# Tuning a minibinder against a bacterial toxin

The starting design is a 69-residue helical minibinder that lays its first two helices against a toxin from a Gammaproteobacteria bacterium. Everything said here about structures and binding outcomes comes from computational prediction, not measurement.

Target, possibly one domain of the toxin: MPSYRLSPEAKKELLTIHAHTQYKWGIQQAQKYIDALEKKCEQLARSPHIGRERPEIKTGYRSITEGKHVIFYRVGDSGIEILRVLHGRMDIEHRMEQL

Starting binder: QESEEIKMLKQYIKSAIKLYKRLSAKTGDDDDDEEEIFKELRELILIMFKDDKDYLEAFEFFKEVMLKQ

A model of the two together, with the target as the first chain:
Amino acid sequence: MPSYRLSPEAKKELLTIHAHTQYKWGIQQAQKYIDALEKKCEQLARSPHIGRERPEIKTGYRSITEGKHVIFYRVGDSGIEILRVLHGRMDIEHRMEQL
Amino acid sequence: QESEEIKMLKQYIKSAIKLYKRLSAKTGDDDDDEEEIFKELRELILIMFKDDKDYLEAFEFFKEVMLKQ
Repeated sequence: MPSYRLSPEAKKELLTIHAHTQYKWGIQQAQKYIDALEKKCEQLARSPHIGRERPEIKTGYRSITEGKHVIFYRVGDSGIEILRVLHGRMDIEHRMEQL
Repeated sequence: QESEEIKMLKQYIKSAIKLYKRLSAKTGDDDDDEEEIFKELRELILIMFKDDKDYLEAFEFFKEVMLKQ
């Protein structure tokens, strides 16, 4: 059964994105953007191959962009795990290596 | 009477709690400790709204009200 699970880091990052977006653009935009990120995660659970392979970070890691953020995930035995949700302007390689 | 700022903060807190619970179901963390939820949300508020101490007061009041339900 394809499903997705969030790492503790990805949960915290989504909460931070929600807070930032609501503070800057109001609740309707925050709900719309978070909904888009969650729907992308559901899409990845159904079609894990649509993201780009990221072996330079770690074998088995993949990523896909939604809005201004990049979703990093891996495919497990019973679904996918969403590892991080990082702003696209960050030094992603260093952020992923710092545990 | 509530200011518009406090009204907006209460709206944020309600939507953030709803999101927190939805995301926690995805981490496998089903233990909804309301005190822990408010602690995490308070830290996010401090990071995002640190230049507006009225938000800190409103959040502490809202936390108190929500925990008594």

Binder helix 1 runs from Tyr12, against toxin His18, Ala19 and Gln22, to Lys26 and Thr27, against the toxin's N-terminal loop. Helix 2 adds Leu44, Met48 and Phe49. Below, target residues are labelled as the toxin's, and all others are the binder's. Each candidate is made from, and compared with, the best design so far: the parent.

## 1. p.Ala16Asp, p.Arg22Tyr

Ala16 grazes toxin Leu15 and His18, while Arg22 forms a salt bridge with toxin Glu38. Predicted affinity holds about steady, and the parent stays. Asp16 hydrogen-bonds to toxin His18 and Gln22, and Tyr22 to toxin Glu38, perhaps offsetting the lost salt bridge and some lost packing.

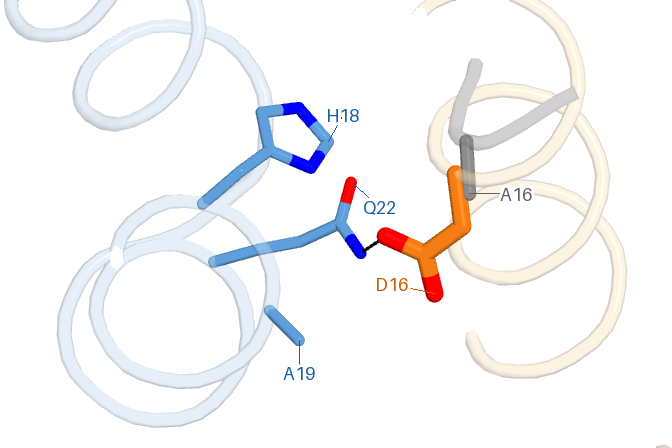
p.Ala16Asp beside toxin His18, Ala19 and Gln22, with the old side chain gray, the new one orange and toxin residues blue. Here and below, any dashes link polar atoms that lie close in one sampled model; the description keeps to bonds found in a majority of the models.

## 2. p.Leu19Glu, p.Leu44Gln

Leu19 rests against toxin Leu15, His18 and Ile34, and Leu44 against toxin Leu15 and Thr16. Predicted affinity falls sharply. No reliable binding arrangement emerges, plausibly because polar groups are costly to bury against toxin Leu15.

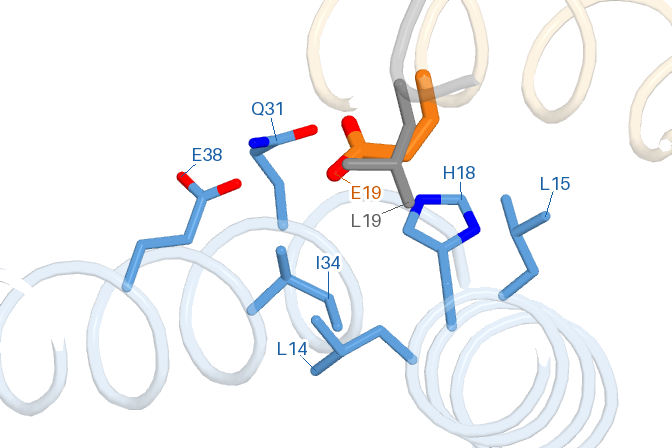
p.Leu19Glu near toxin Leu15, His18 and Ile34.

## 3. p.Gln11Asn, p.Tyr20Ala, p.Thr27Glu, p.Leu44Val

Gln11 brushes toxin Gln22 and Ile27, Tyr20 and Leu44 share toxin Leu15, and Thr27 meets toxin Leu6 and Lys11. The candidate underperforms in silico. Glu27 gains a salt bridge with toxin Lys11, but reduced packing at positions 20, 27 and 44 probably costs more.

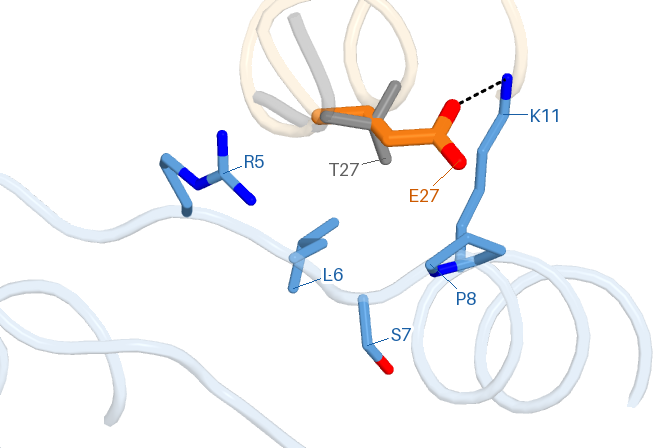
p.Thr27Glu near toxin Leu6, Pro8 and Lys11.

## 4. p.Met8Asn, p.Met48Tyr

Met8 just reaches toxin Gln22, and Met48 lies against toxin Ala19 and His20. Predicted affinity rises, and both changes enter the parent. Tyr48 keeps those contacts and adds toxin Tyr23, while Tyr20 gains a hydrogen bond to toxin Lys11. Asn8 makes no lasting contact, so the aromatic ring may be helping, though neither change is tested alone.

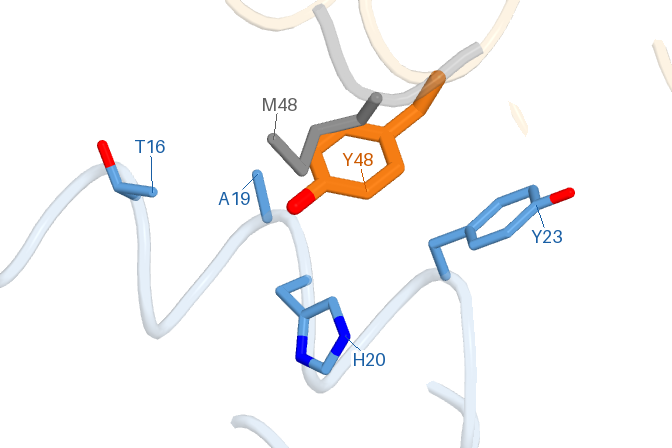
p.Met48Tyr near toxin Ala19, His20 and Tyr23.

## 5. p.Leu19Ala, p.Tyr20Phe

Leu19 contacts toxin Leu15, His18 and Ile34, and Tyr20 hydrogen-bonds to toxin Lys11. This pair underperforms badly in silico, and the binder cannot be placed with confidence. Losing leucine's bulk, tyrosine's hydroxyl or both could be responsible.

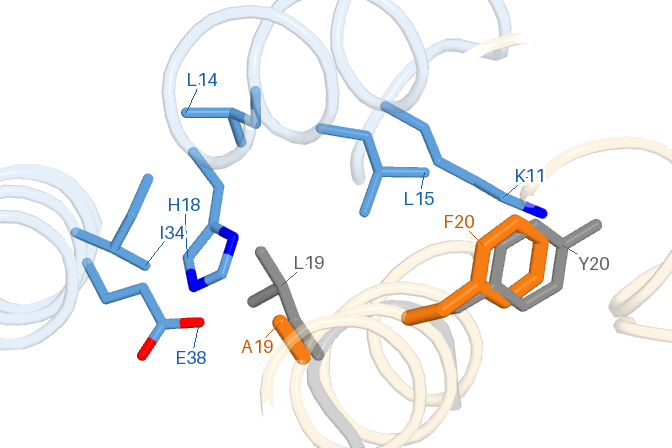
p.Leu19Ala and p.Tyr20Phe near toxin Lys11, Leu15 and Ile34.

## 6. p.Leu19Met, p.Tyr20Ile

Together, Leu19 and Tyr20 cover toxin Lys11, Leu15, His18 and Ile34. Predicted affinity falls steeply. Met19 trades toxin His18 for toxin Leu14, Ile20 loses toxin Lys11, and Ser15 loses its hydrogen bonds to the toxin. Hydrophobicity alone seems insufficient here.

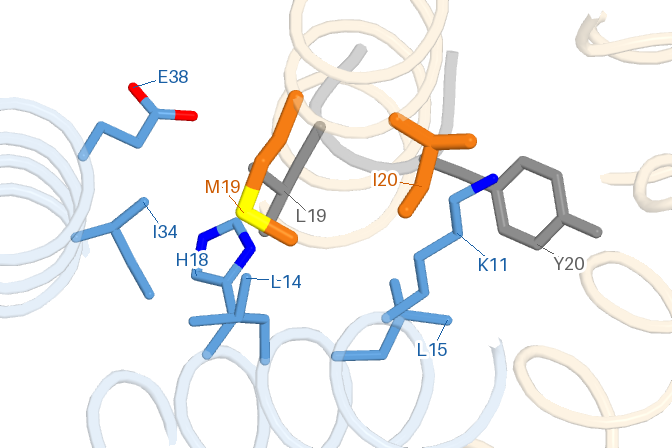
p.Leu19Met and p.Tyr20Ile near toxin Lys11, Leu14, Leu15 and His18.

## 7. p.Leu23Tyr, p.Lys26Glu

Leu23 nestles among toxin Leu6, Lys11, Leu14 and Leu15. Lys26 lies along toxin Tyr4 and Leu6, hydrogen-bonding backbone to backbone with the latter. The result is a large fall in predicted affinity. Tyr23 hydrogen-bonds to toxin Glu38 but leaves toxin Leu15, and Glu26 loses the backbone bond, suggesting a looser hold on the loop.

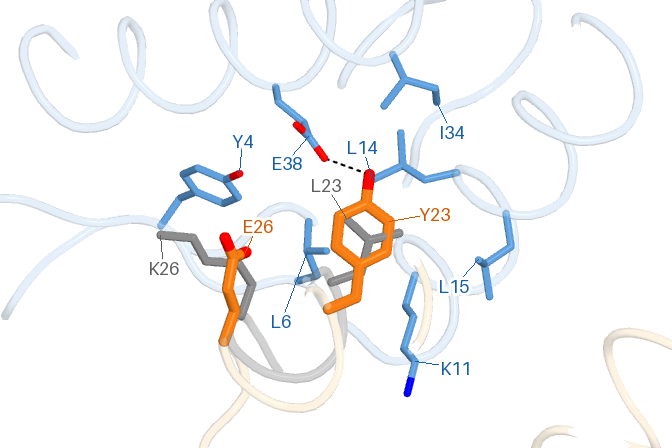
p.Leu23Tyr and p.Lys26Glu near toxin Tyr4, Leu6 and Glu38.

## 8. p.Gly28Gln, p.Asp32Trp

In the binder's loop, Gly28 skims toxin Arg5 and Asp32 forms a salt bridge with toxin Lys11. The candidate roughly matches the parent in silico and is not kept. Gln28 settles against toxin Arg5, while Trp32 finds no stable partner, so the salt bridge may be dispensable.

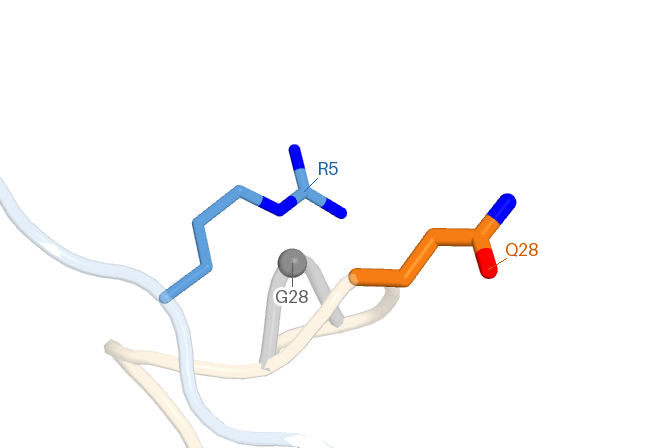
p.Gly28Gln beside toxin Arg5.

## 9. p.Leu23Glu, p.Asp32Ala, p.Glu40Ser, p.Tyr48Ala

Leu23 sits among the toxin's leucines, Asp32 pairs with toxin Lys11, Glu40 grazes toxin Leu15, and Tyr48 covers toxin Ala19, His20 and Tyr23. Predicted affinity falls heavily, leaving no dependable pose. A charge among leucines and the missing ring are both plausible causes.

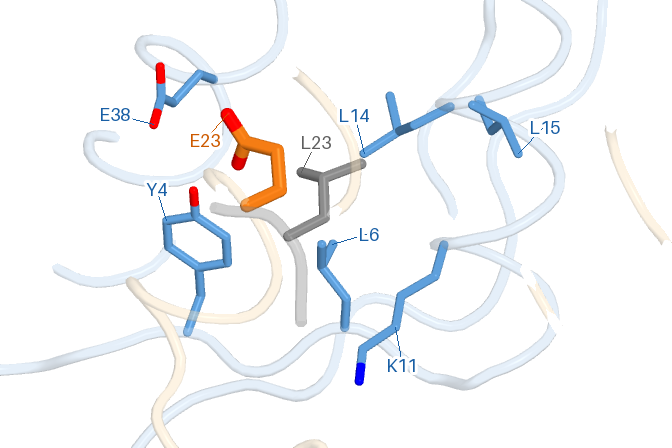
p.Leu23Glu near toxin Leu6, Leu14 and Leu15.

## 10. p.Asp32Trp, p.Tyr48Trp

Asp32 pairs with toxin Lys11, and Tyr48 spans toxin Ala19, His20 and Tyr23. Predicted affinity is essentially unchanged, so the parent stays. Trp48 shifts onto toxin Gln22 and Tyr23, and Glu40 takes over the salt bridge. Position 48 apparently accepts another large aromatic.

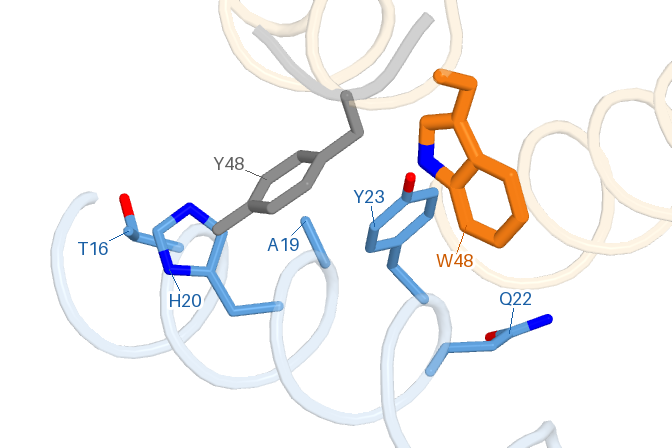
p.Tyr48Trp near toxin Ala19, Gln22 and Tyr23.

## 11. p.Leu19Arg, p.Lys26Gly

Leu19 touches toxin Leu15, His18 and Ile34, and Lys26 holds toxin Tyr4 and Leu6. In silico, the candidate greatly underperforms, and its placement is uncertain. Arginine probably brings charge into a nonpolar patch, while glycine removes packing and may fray the helix.

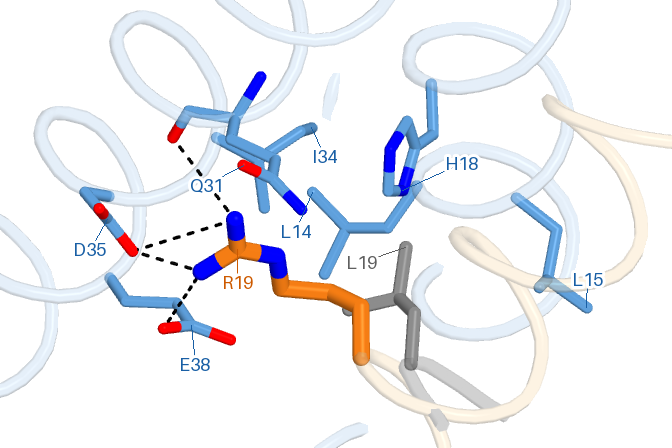
p.Leu19Arg near toxin Leu15, His18 and Ile34.

## 12. p.Gln1Ser, p.Lys26Leu, p.Thr27Val, p.Phe49Tyr

In the parent, Gln1 and Phe49 have no lasting toxin contact. Lys26 meets toxin Tyr4 and Leu6, and Thr27 meets toxin Arg5, Leu6 and Lys11. This candidate outperforms the parent in silico and replaces it. Leu26 and Val27 preserve the backbone hydrogen bonds to the loop, Val27 adds toxin Pro8, and Tyr49 reaches toxin Tyr23. Extra nonpolar packing is a likely reason, though no single change can be credited.

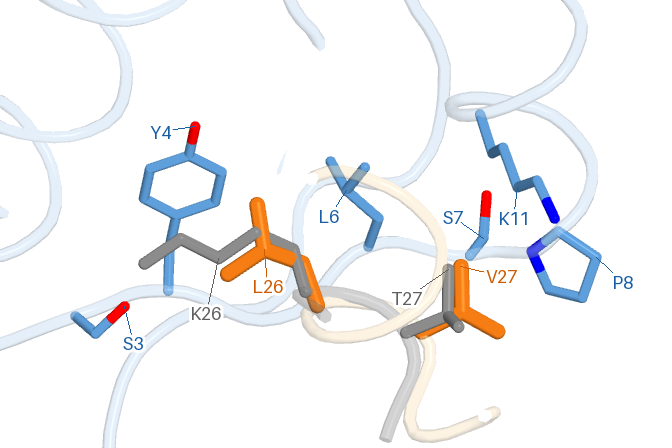
p.Thr27Val and p.Lys26Leu near toxin Tyr4, Leu6 and Pro8.

## 13. p.Ile37Thr, p.Leu41Ile

Neither Ile37 nor Leu41, in helix 2, consistently touches the toxin. Predicted affinity falls sharply. Their replacements make no steady contact either, and the small shifts elsewhere do not explain the result. The binder's own fold may be disturbed.

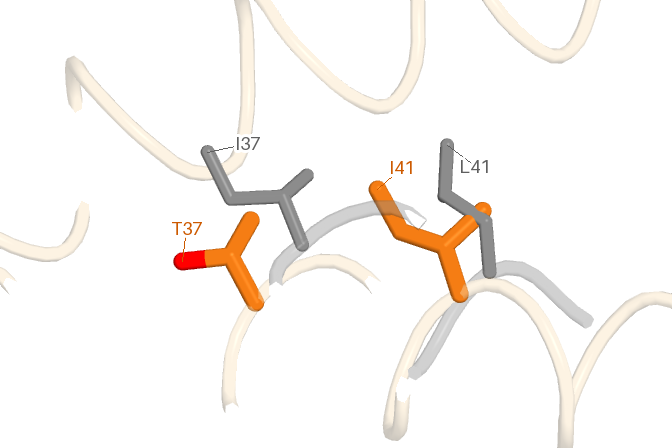
p.Ile37Thr and p.Leu41Ile, with no toxin residue close enough to draw.

## 14. p.Gln11Asn, p.Tyr12Arg, p.Tyr20Val, p.Tyr55Trp

Gln11 touches toxin Ile27, Tyr12 covers toxin His18, Ala19, Gln22 and Ile27, and Tyr20 meets toxin Lys11 and Leu15. Tyr55, in helix 3, brushes toxin Gln22. The candidate underperforms severely in silico. No trustworthy pose results, possibly because helix 1 loses both interface rings.

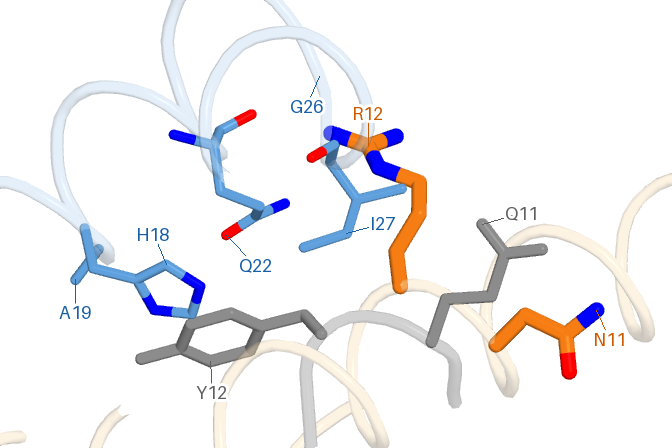
p.Tyr12Arg and p.Gln11Asn, laid onto the parent's pose, near toxin His18, Gln22 and Ile27.

## 15. p.Tyr12Phe, p.Arg22Phe, p.Val27Ala, p.Tyr48Thr

Tyr12 and Tyr48 share toxin Ala19, Arg22 pairs with toxin Glu38, and Val27 lies against the toxin's loop. Predicted affinity falls far below the parent's, with no convincing placement. Losing a salt bridge while shrinking two packing residues may be too much at once.

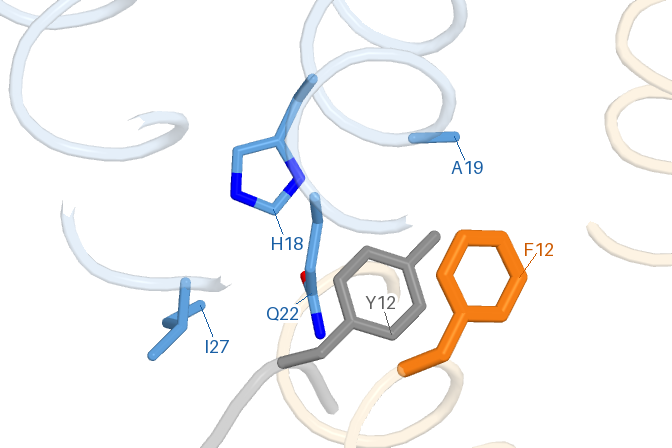
p.Tyr12Phe near toxin His18, Ala19, Gln22 and Ile27.

## 16. p.Tyr12Trp, p.Ser15Leu, p.Ala16Gly, p.Leu26Asp

Tyr12 leans on toxin His18, Ser15 hydrogen-bonds to it and Ala16 grazes it, while Leu26 holds toxin Tyr4 and Leu6. The set underperforms by a wide margin in silico. Trp12 retains its packing and takes over the hydrogen bond, but Asp26 only skims toxin Arg5. The weaker hold on the loop and a helix-destabilizing glycine may both contribute.

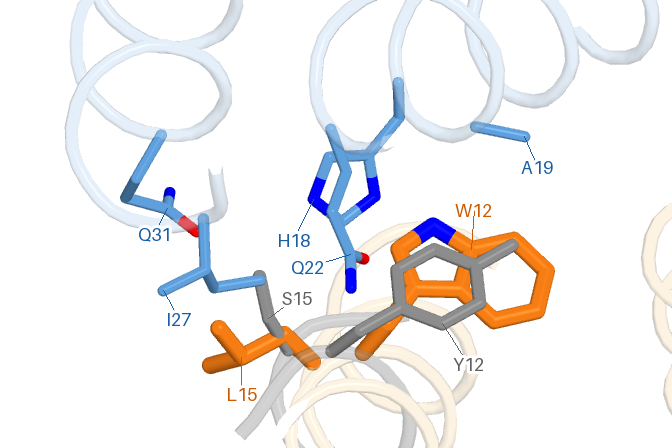
p.Tyr12Trp and p.Ser15Leu near toxin His18, Gln22 and Ile27.

## 17. p.Ala16Gln, p.Leu19Val, p.Tyr20Thr, p.Leu23Ile

Ala16 lightly touches toxin His18, while Leu19, Tyr20 and Leu23 surround toxin Leu15. Predicted affinity falls steeply, and the pose is unresolved. Valine, threonine and isoleucine branch close to the backbone, which probably alters the fit and weakens the helix.

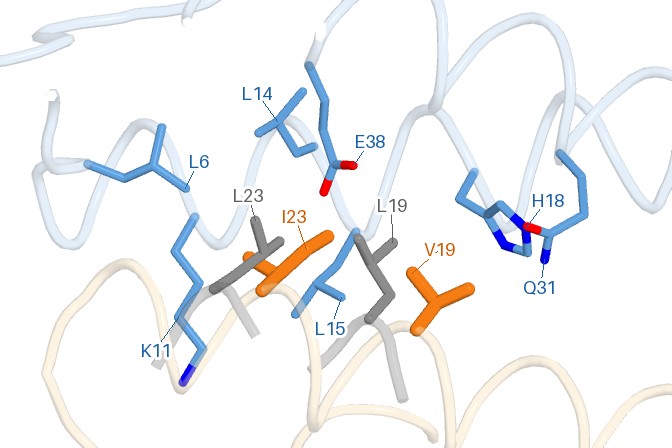
p.Leu23Ile and p.Leu19Val near toxin Leu6, Leu14 and Leu15.

## 18. p.Tyr12Leu, p.Glu40Asp

Tyr12 spans toxin His18, Ala19, Gln22 and Ile27, whereas Glu40 has no steady toxin partner. The candidate strongly underperforms in silico. Leu12 keeps only toxin Ala19 and Gln22, and Asp40's new salt bridge with toxin Lys12 apparently cannot make up for the ring's reach.

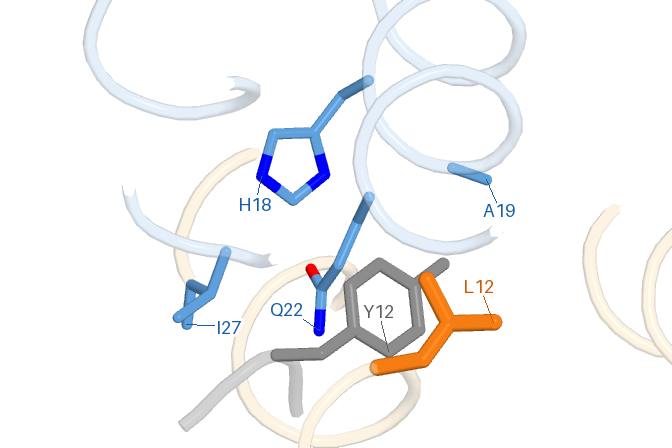
p.Tyr12Leu near toxin His18, Ala19, Gln22 and Ile27.

## 19. p.Gln11Glu, p.Ser15Tyr, p.Leu23Trp, p.Val27Ser

Gln11 and Ser15 touch toxin Ile27, Ser15 also hydrogen-bonds to toxin His18, and Leu23 and Val27 share toxin Leu6 and Lys11. Predicted affinity falls a long way. Tyr15 lacks that hydrogen bond, Trp23 reaches toxin Ile34 and Glu38, and Ser27 keeps only toxin Leu6. Leu19 loses toxin Leu15, suggesting that the bulky rings displace the helix.

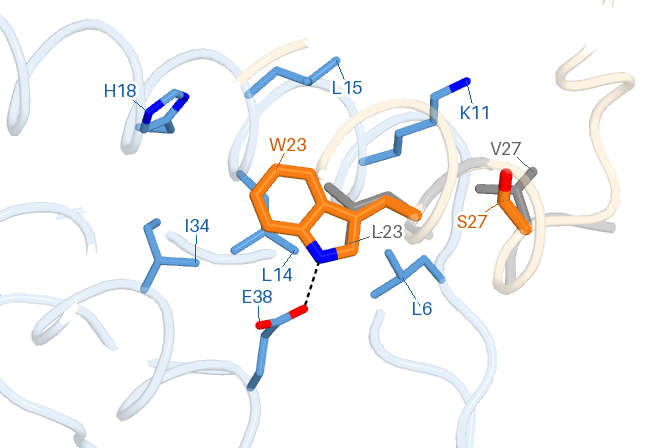
p.Leu23Trp and p.Val27Ser near toxin Leu6, Leu15, Ile34 and Glu38.

## The resulting design

Candidate 12 is the overall best and far outperforms the starting design in silico. It carries p.Met8Asn and p.Met48Tyr from candidate 4, plus p.Gln1Ser, p.Lys26Leu, p.Thr27Val and p.Phe49Tyr, and its interface is confidently predicted.

Final binder: SESEEIKNLKQYIKSAIKLYKRLSALVGDDDDDEEEIFKELRELILIYYKDDKDYLEAFEFFKEVMLKQ

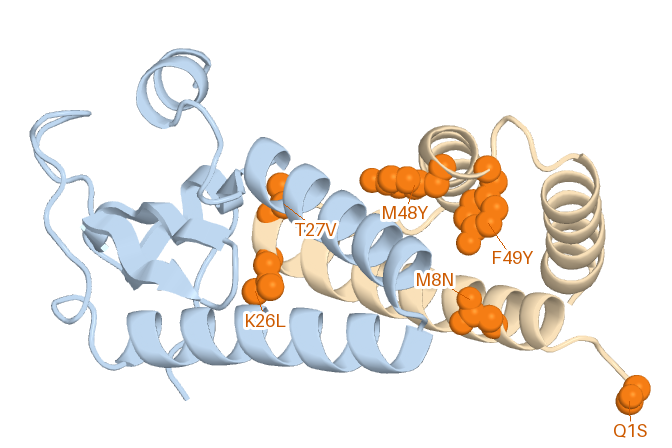
The final complex, with the toxin pale blue, the binder pale orange and side chains that differ from the start as orange spheres.

## What this toxin wants from a binder

Because changes always come in groups, preferences at single positions are inferences. The predictions favor leucines at 19 and 23 against the nonpolar patch around toxin Leu15, flanked by Tyr20. They also favor Tyr12 spread across toxin His18, Ala19, Gln22 and Ile27. Around these, the best design keeps polar links from Ser15 to toxin His18, Arg22 to toxin Glu38 and Ser24 to toxin Lys11.

At the edges, the predictions favor nonpolar side chains at 26 and 27 that preserve the backbone hydrogen bonds to the toxin's loop, and aromatics at 48 and 49 against toxin Tyr23. Binder loop positions 28 and 32 appear tolerant.

The predictions disfavor designs that charge or reshape positions 19 and 23, remove the rings at 12 or 20, put acids at 26 or 27, or alter Ile37 and Leu41 together. Above all, they favor keeping close nonpolar packing over trading it for a new salt bridge.